Mutating a minibinder against a blue copper protein

The target was a blue (type 1) copper domain-containing protein from Natrialbaceae.

Target sequence: MAREYSVSRRTALKLTGAAASTALVAGCGGSGNGNGGNGGNGGNGEGPFEIDPDTDIELRSLASSWEGIAPDPISGVENPDLSLQEGESYTMIWAENDQGTHNLAIYDDSQSEVEGPTDQTDEEEPGLELDFEPSDETVEYVCVPHYNAGMAGNIELQ

Starting binder sequence: QDLKDKKILRIYFNKLKKGSKSLIVNLEGGEYYEFKYNKEKDKLTLISFEGGILIIESISFEELKEYLKIIKEKVPDLDIDIEDFQ

Predicted complex (target, then binder):
Amino acid sequence: MAREYSVSRRTALKLTGAAASTALVAGCGGSGNGNGGNGGNGGNGEGPFEIDPDTDIELRSLASSWEGIAPDPISGVENPDLSLQEGESYTMIWAENDQGTHNLAIYDDSQSEVEGPTDQTDEEEPGLELDFEPSDETVEYVCVPHYNAGMAGNIELQ
Amino acid sequence: QDLKDKKILRIYFNKLKKGSKSLIVNLEGGEYYEFKYNKEKDKLTLISFEGGILIIESISFEELKEYLKIIKEKVPDLDIDIEDFQ
Repeated sequence: MAREYSVSRRTALKLTGAAASTALVAGCGGSGNGNGGNGGNGGNGEGPFEIDPDTDIELRSLASSWEGIAPDPISGVENPDLSLQEGESYTMIWAENDQGTHNLAIYDDSQSEVEGPTDQTDEEEPGLELDFEPSDETVEYVCVPHYNAGMAGNIELQ
Repeated sequence: QDLKDKKILRIYFNKLKKGSKSLIVNLEGGEYYEFKYNKEKDKLTLISFEGGILIIESISFEELKEYLKIIKEKVPDLDIDIEDFQ
């Protein structure tokens, strides 16, 4: 179970406030525009990748980014952006961890957790899952402690 | 070193399985330091992400003490000491 310490200095609180954190996240977080049309590398402005609801989404955590494992179109893609069907049921699986301590959550457009977070762990095979229904509130899948370092991918609706 | 020069935004301390511990220190600009102690192997690792460069290295508890001193100068109320890792 994680304990979070917020820095209590006024300047640090402003930097963790919505405006400062939102600006840093938008610049660093690999927010794809969702309409890039390029296969293979959605987190770097490519994607999104269409995924059918009967197909589980599998991810590996790296030190500061996600890497797709399955389905095949996202395999090896850093921070893949996803195009999912609104109202369907999807399972996102954090299957493997290469380095560091992470969790998995889904953020809305205000960076509030709408699903998860999972437990925070450094195990090599976490096997932790989130079930969710894509909506206009399921905007990004993220690692909470590494979000400002860019550890996130976009979730778009088909 | 950016830990001395940049503001600390957030700190996460995690008690992990089998007695392991993790301390993540987020800095402005998307940078961070992660101090990870593996209890079973008695191994302490520093993961640092600065200026877009990721470095992973083994460190000693003496080095961790030096890092904690710097962090506590910036966050005097931090309630984490070496004993919390061991």

All structures and outcomes described here are unverified predictions from a structural model.

The first design combined p.Tyr32Phe and p.Glu34Asp, and the computed verdict was strongly detrimental. Without its hydroxyl, binder residue 32 lost hydrogen bonds to target Ala63 and Ser64. The shorter Asp34 still bonded to the target's Thr101 backbone but lost that side chain and the packing around Gly100. The starting binder remained the incumbent.

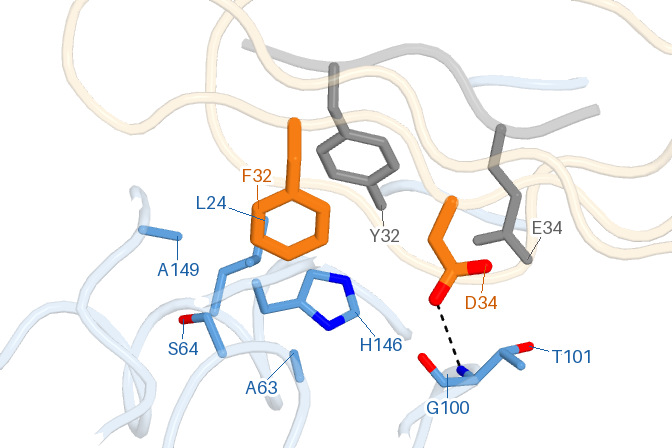
Mutations p.Tyr32Phe and p.Glu34Asp are overlaid near target Ser64, Thr101 and His146, with old side chains gray, new ones orange and target residues blue. Here and below, any dashes link polar atoms that lie close in one sampled model; only those that persist from model to model count as bonds in the text.

With p.Ile11Leu and p.Phe49Tyr, predicted affinity went down. Binder Leu11 preserved the backbone pairing with target Tyr5 but no longer packed against it, while Tyr49 only grazed target Ala149. Looser packing at either site may explain the decline.

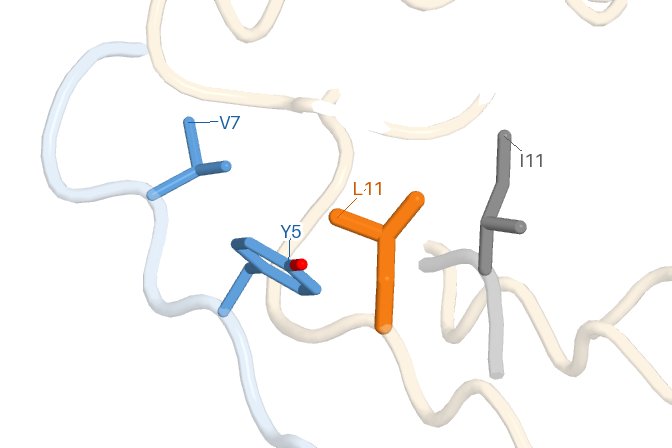
Mutation p.Ile11Leu is shown with target Tyr5 and Val7.

Pairing p.Tyr32Phe with p.Lys36Leu seemed to enhance predicted affinity, and this design became the incumbent. Binder Phe32 packed against target Ser64, His146 and Ala149, while Leu36 traded a salt bridge with target Asp122 for packing there and on Gly100. As the pose shifted, binder Leu9 paired with target Val7, and Glu34 bonded to target His146. Since Phe32 was evidently tolerable, suspicion for the first design's decline fell on Asp34.

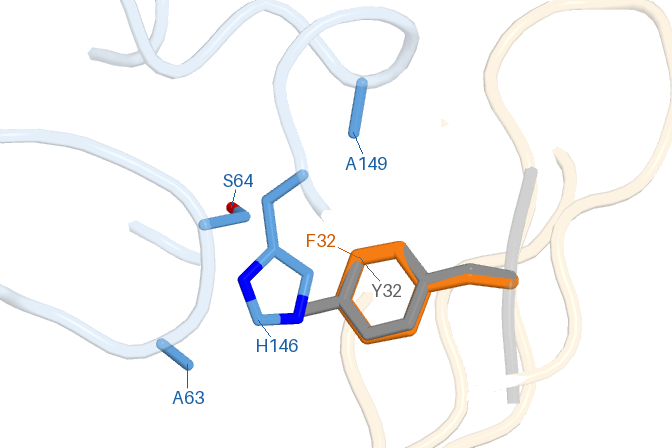
Mutation p.Tyr32Phe is overlaid near target Ala63, Ser64, His146 and Ala149.

Introducing p.Leu9Pro and p.Asn26Gln weakened modelled binding. Proline has no amide hydrogen to donate, and the binder's first strand lost its backbone bond to target Val7. Binder Gln26 reached the backbones of target Val144 and Pro145 in a different pose, apparently without compensating.

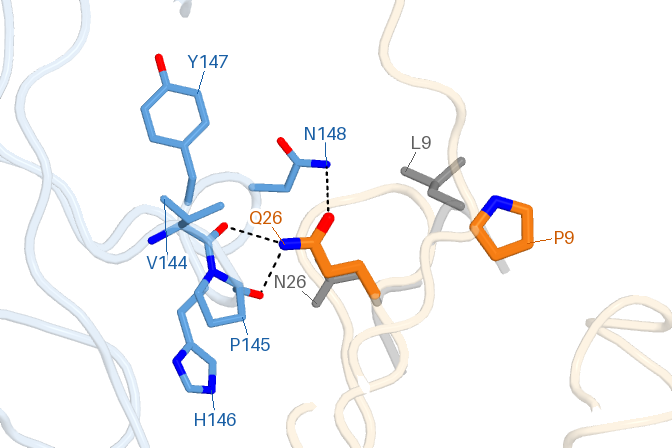
Mutations p.Leu9Pro and p.Asn26Gln are overlaid near target Val144, Pro145 and His146.

What p.Lys7Gly, p.Arg10Tyr, p.Lys15Arg and p.Glu34Ile produced was much weaker predicted binding. The model could not place this binder reliably. Binder Arg10 had formed a salt bridge with target Glu4, and Glu34 had bonded to target Thr101 and His146. Tyrosine lacks the charge and isoleucine the polar tip for those jobs, though blame could not be apportioned.

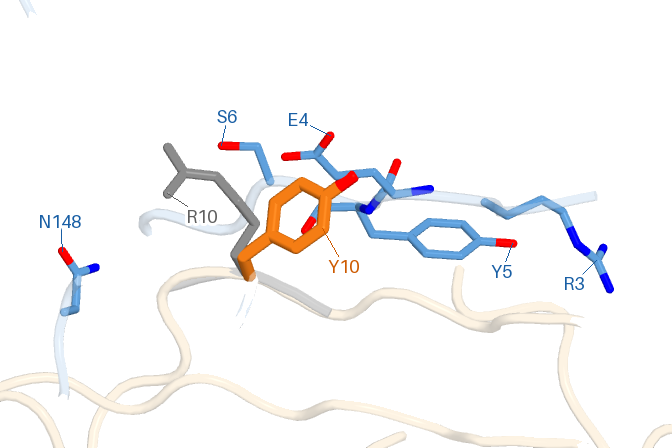
Mutation p.Arg10Tyr is placed on the earlier pose near target Arg3, Glu4 and Tyr5.

Together, p.Leu9Ala and p.Leu78Ala left an about equally good predicted binder, and the incumbent stayed. Binder Ala9 maintained the backbone bond to target Val7, and loop residue Ala78 still packed on target Tyr5. Position 9 thus appeared to need its backbone amide more than a large side chain.

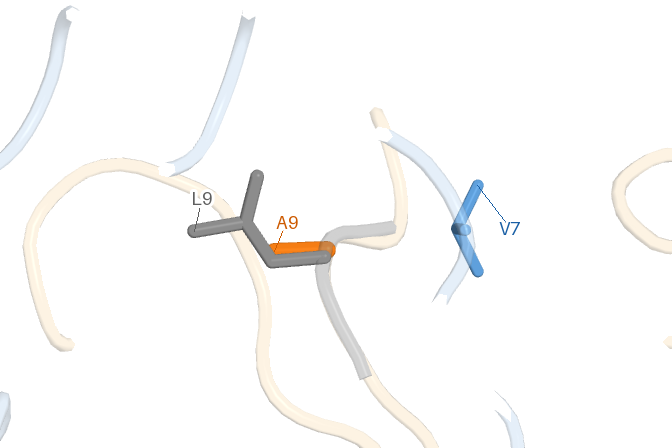
Mutation p.Leu9Ala is overlaid beside target Val7.

For p.Glu34Lys with p.Ile80Leu, the computed verdict was strongly detrimental, and no dependable pose emerged. Binder Ile80 had only brushed target Arg3 and Tyr5. The likelier cause was therefore lysine, which reversed the charge at position 34 and could not accept hydrogen bonds as the carboxylate had.

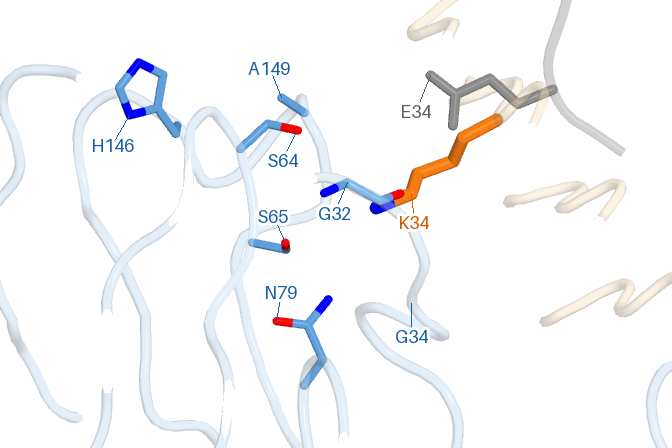
Mutation p.Glu34Lys is shown with target Ser64, Ser65 and His146.

Predicted affinity fell steeply with p.Gln1Glu and p.Glu34Arg, again leaving the pose uncertain. Binder Gln1 had packed on target Leu15, but the resemblance to the lysine design suggested that target Thr101 and His146 were poorly served by a positively charged donor.

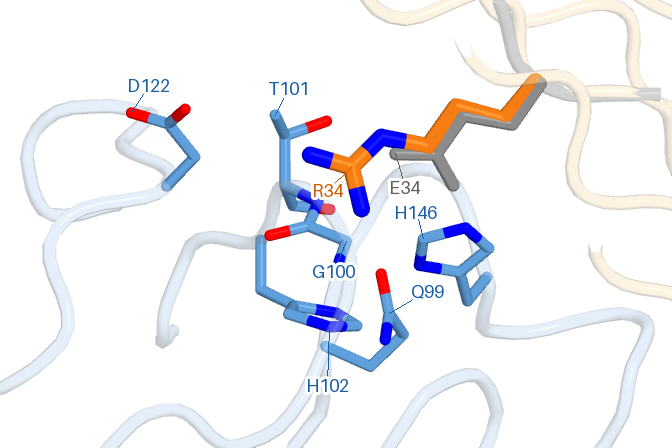
Mutation p.Glu34Arg is placed on the earlier pose near target Thr101, His102 and His146.

The set p.Asp5Phe, p.Lys7Trp, p.Phe13Gly and p.Phe32Thr seemed to diminish predicted affinity greatly. No convincing complex formed in the model. Glycine may have loosened the binder strand where Phe13 had paired with target Arg3, and threonine offered much less surface to target His146 and Ala149. The two bulky loop replacements could also have contributed.

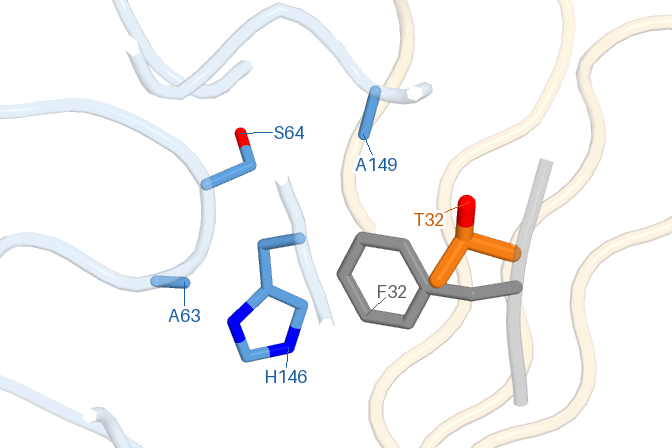
Mutation p.Phe32Thr is placed on the earlier pose near target Ser64, His146 and Ala149.

Combining p.Leu9Ile, p.Asn14Ser, p.Asn38Lys and p.Ile55Lys strengthened modelled binding, and all four were carried forward in a new incumbent. Binder Ile9 stayed paired with target Val7, and Ser14 added a hydrogen bond to target Gln120. Lys38 formed a salt bridge with target Asp122, restoring the charged partner removed at binder position 36, while Lys55 made no lasting contact. Binder Leu16 and Ser22 also re-engaged target Thr101. No single mutation could be credited.

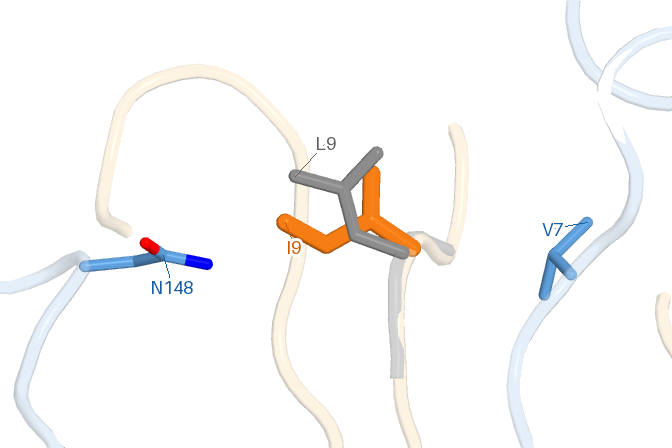
Mutation p.Leu9Ile is overlaid near target Val7 and Asn148.

What p.Lys15Arg and p.Glu34Lys yielded was far weaker predicted binding, without a trustworthy pose. Binder Lys15 had paired with target Met1 through its backbone, which arginine could in principle also do. Losing the Glu34 bonds to target Thr101 and His146 was again the more plausible explanation.

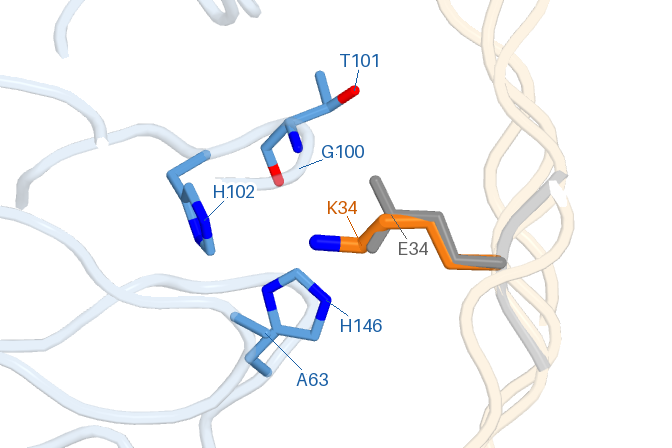
Mutation p.Glu34Lys is placed on the earlier pose near target Gly100, Thr101 and His146.

Mutations p.Leu16Phe, p.Leu36Glu, p.Ile56Val and p.Lys74Glu left a weaker predicted binder. Binder Phe16 spread onto target Gln120 and Thr121, and Glu74 met target Thr11. However, Glu36, while bonding to target Gln99, put a negative charge beside target Asp122, and the smaller Val56 scarcely reached Gln99. Repulsion and lost packing probably outweighed the added contacts.

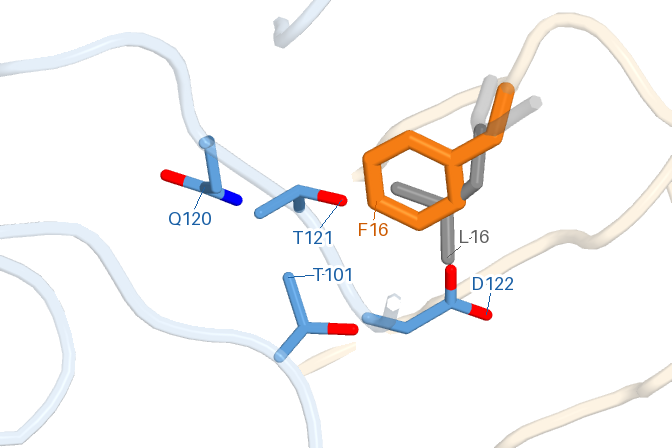
Mutation p.Leu16Phe is overlaid near target Thr101, Gln120, Thr121 and Asp122.

With p.Ser14Ala and p.Gly30Leu, the computed verdict was strongly detrimental, and the binder's placement was unresolved. Alanine removed the hydroxyl that had bonded to target Gln120. Leucine added bulk where binder Gly30 had lain near target Asn148 and Ala149, possibly crowding them or straining the fold.

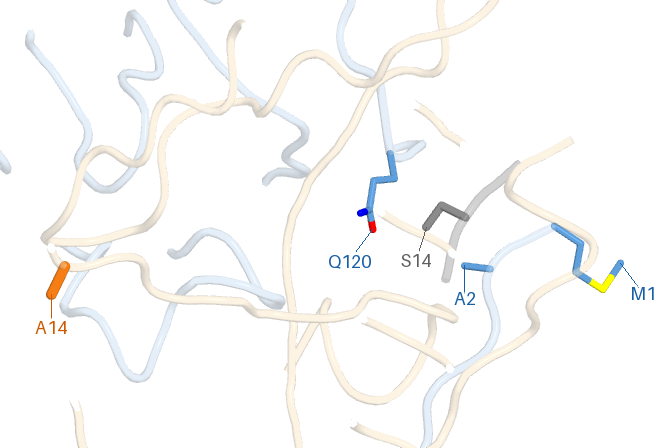
Mutation p.Ser14Ala is placed on the earlier pose near target Met1, Ala2 and Gln120.

Predicted affinity declined with p.Phe13Leu and p.Ile24Leu. Binder Leu13 remained paired with target Arg3, and Leu24 packed on target His146 as well as Pro145, so the local contacts did not explain the result. The pose did shift, separating binder Tyr12 from target Val144 and breaking the bond between binder Ser22 and target Thr101.

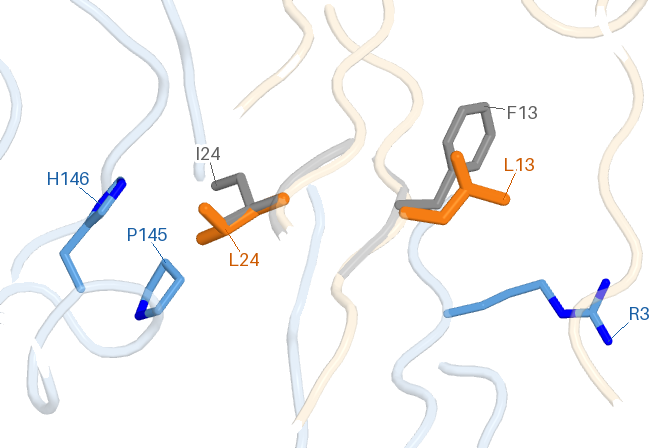
Mutations p.Phe13Leu and p.Ile24Leu are overlaid near target Arg3, Pro145 and His146.

The combination of p.Lys7Gln, p.Ile8Asn, p.Leu36Ile and p.Val75Pro seemed to diminish predicted affinity sharply. Binder Gln7 gained a backbone bond to target Val7, and Pro75 packed on target Tyr5. Asn8 exchanged packing on target Val7 for a bond to target Ser6, and Ile36 lost touch with target Asp122. These mixed changes did not readily account for so large a fall.

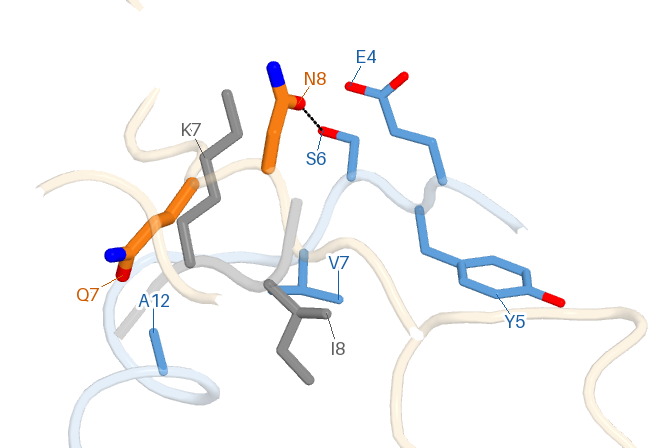
Mutations p.Lys7Gln and p.Ile8Asn are overlaid near target Ser6, Val7 and Ala12.

Introducing p.Arg10Trp, p.Phe32Val, p.Glu34Thr and p.Leu36Phe greatly weakened modelled binding. In a different pose, binder Trp10 lay against target Ala12, and the salt bridge to target Glu4 was gone. Binder Val32, Thr34 and Phe36 lost target Ser64, Thr101 and Gly100, respectively, suggesting that several anchors had given way together.

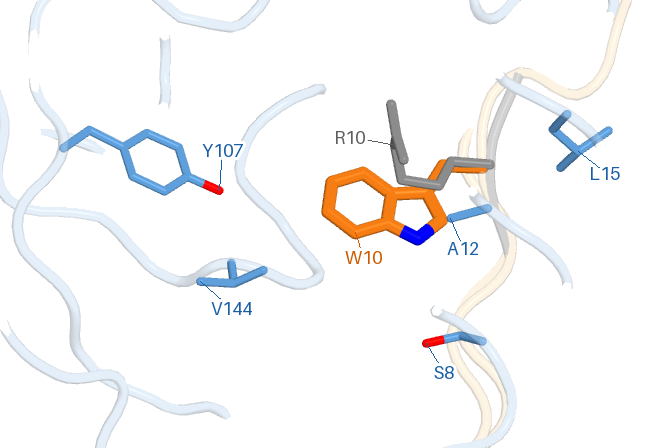
Mutation p.Arg10Trp is overlaid near target Ser8, Ala12 and Leu15.

The best design overall was the tenth, carrying p.Leu9Ile, p.Asn14Ser, p.Tyr32Phe, p.Lys36Leu, p.Asn38Lys and p.Ile55Lys. It was predicted to bind far better than the starting binder, with a confidently modelled interface.

Its sequence was: QDLKDKKIIRIYFSKLKKGSKSLIVNLEGGEFYEFLYKKEKDKLTLISFEGGILKIESISFEELKEYLKIIKEKVPDLDIDIEDFQ

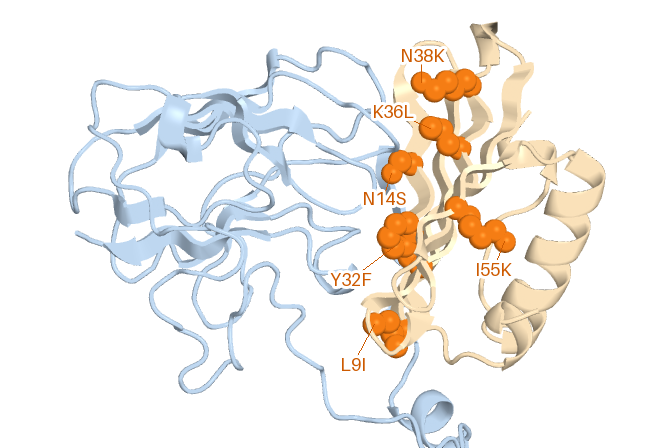
The whole final complex shows the target in pale blue, the binder in pale orange and the side chains changed from the start as orange spheres.

Against this target, the predictions favored a binder strand whose positions 9, 11, 13 and 15 paired with the backbone of target Val7, Tyr5, Arg3 and Met1. Along it, they favored binder Arg10 opposite target Glu4, Ile11 against target Tyr5, and a small polar residue at 14 near target Gln120. Proline or glycine in this strand appeared only in poorer designs.

On the neighboring strands, the clearest predicted preference was for binder Glu34, bonding to target Thr101 and His146. Every design that replaced it fared far worse, although each carried other mutations too. Around it, the predictions favored an aromatic ring at binder position 32 against target His146 and Ala149, leucine at 36 over target Gly100, and lysine at 38 facing target Asp122. They argued against a positive charge at 34, an acid beside target Asp122 and, more tentatively, bulk at binder position 30.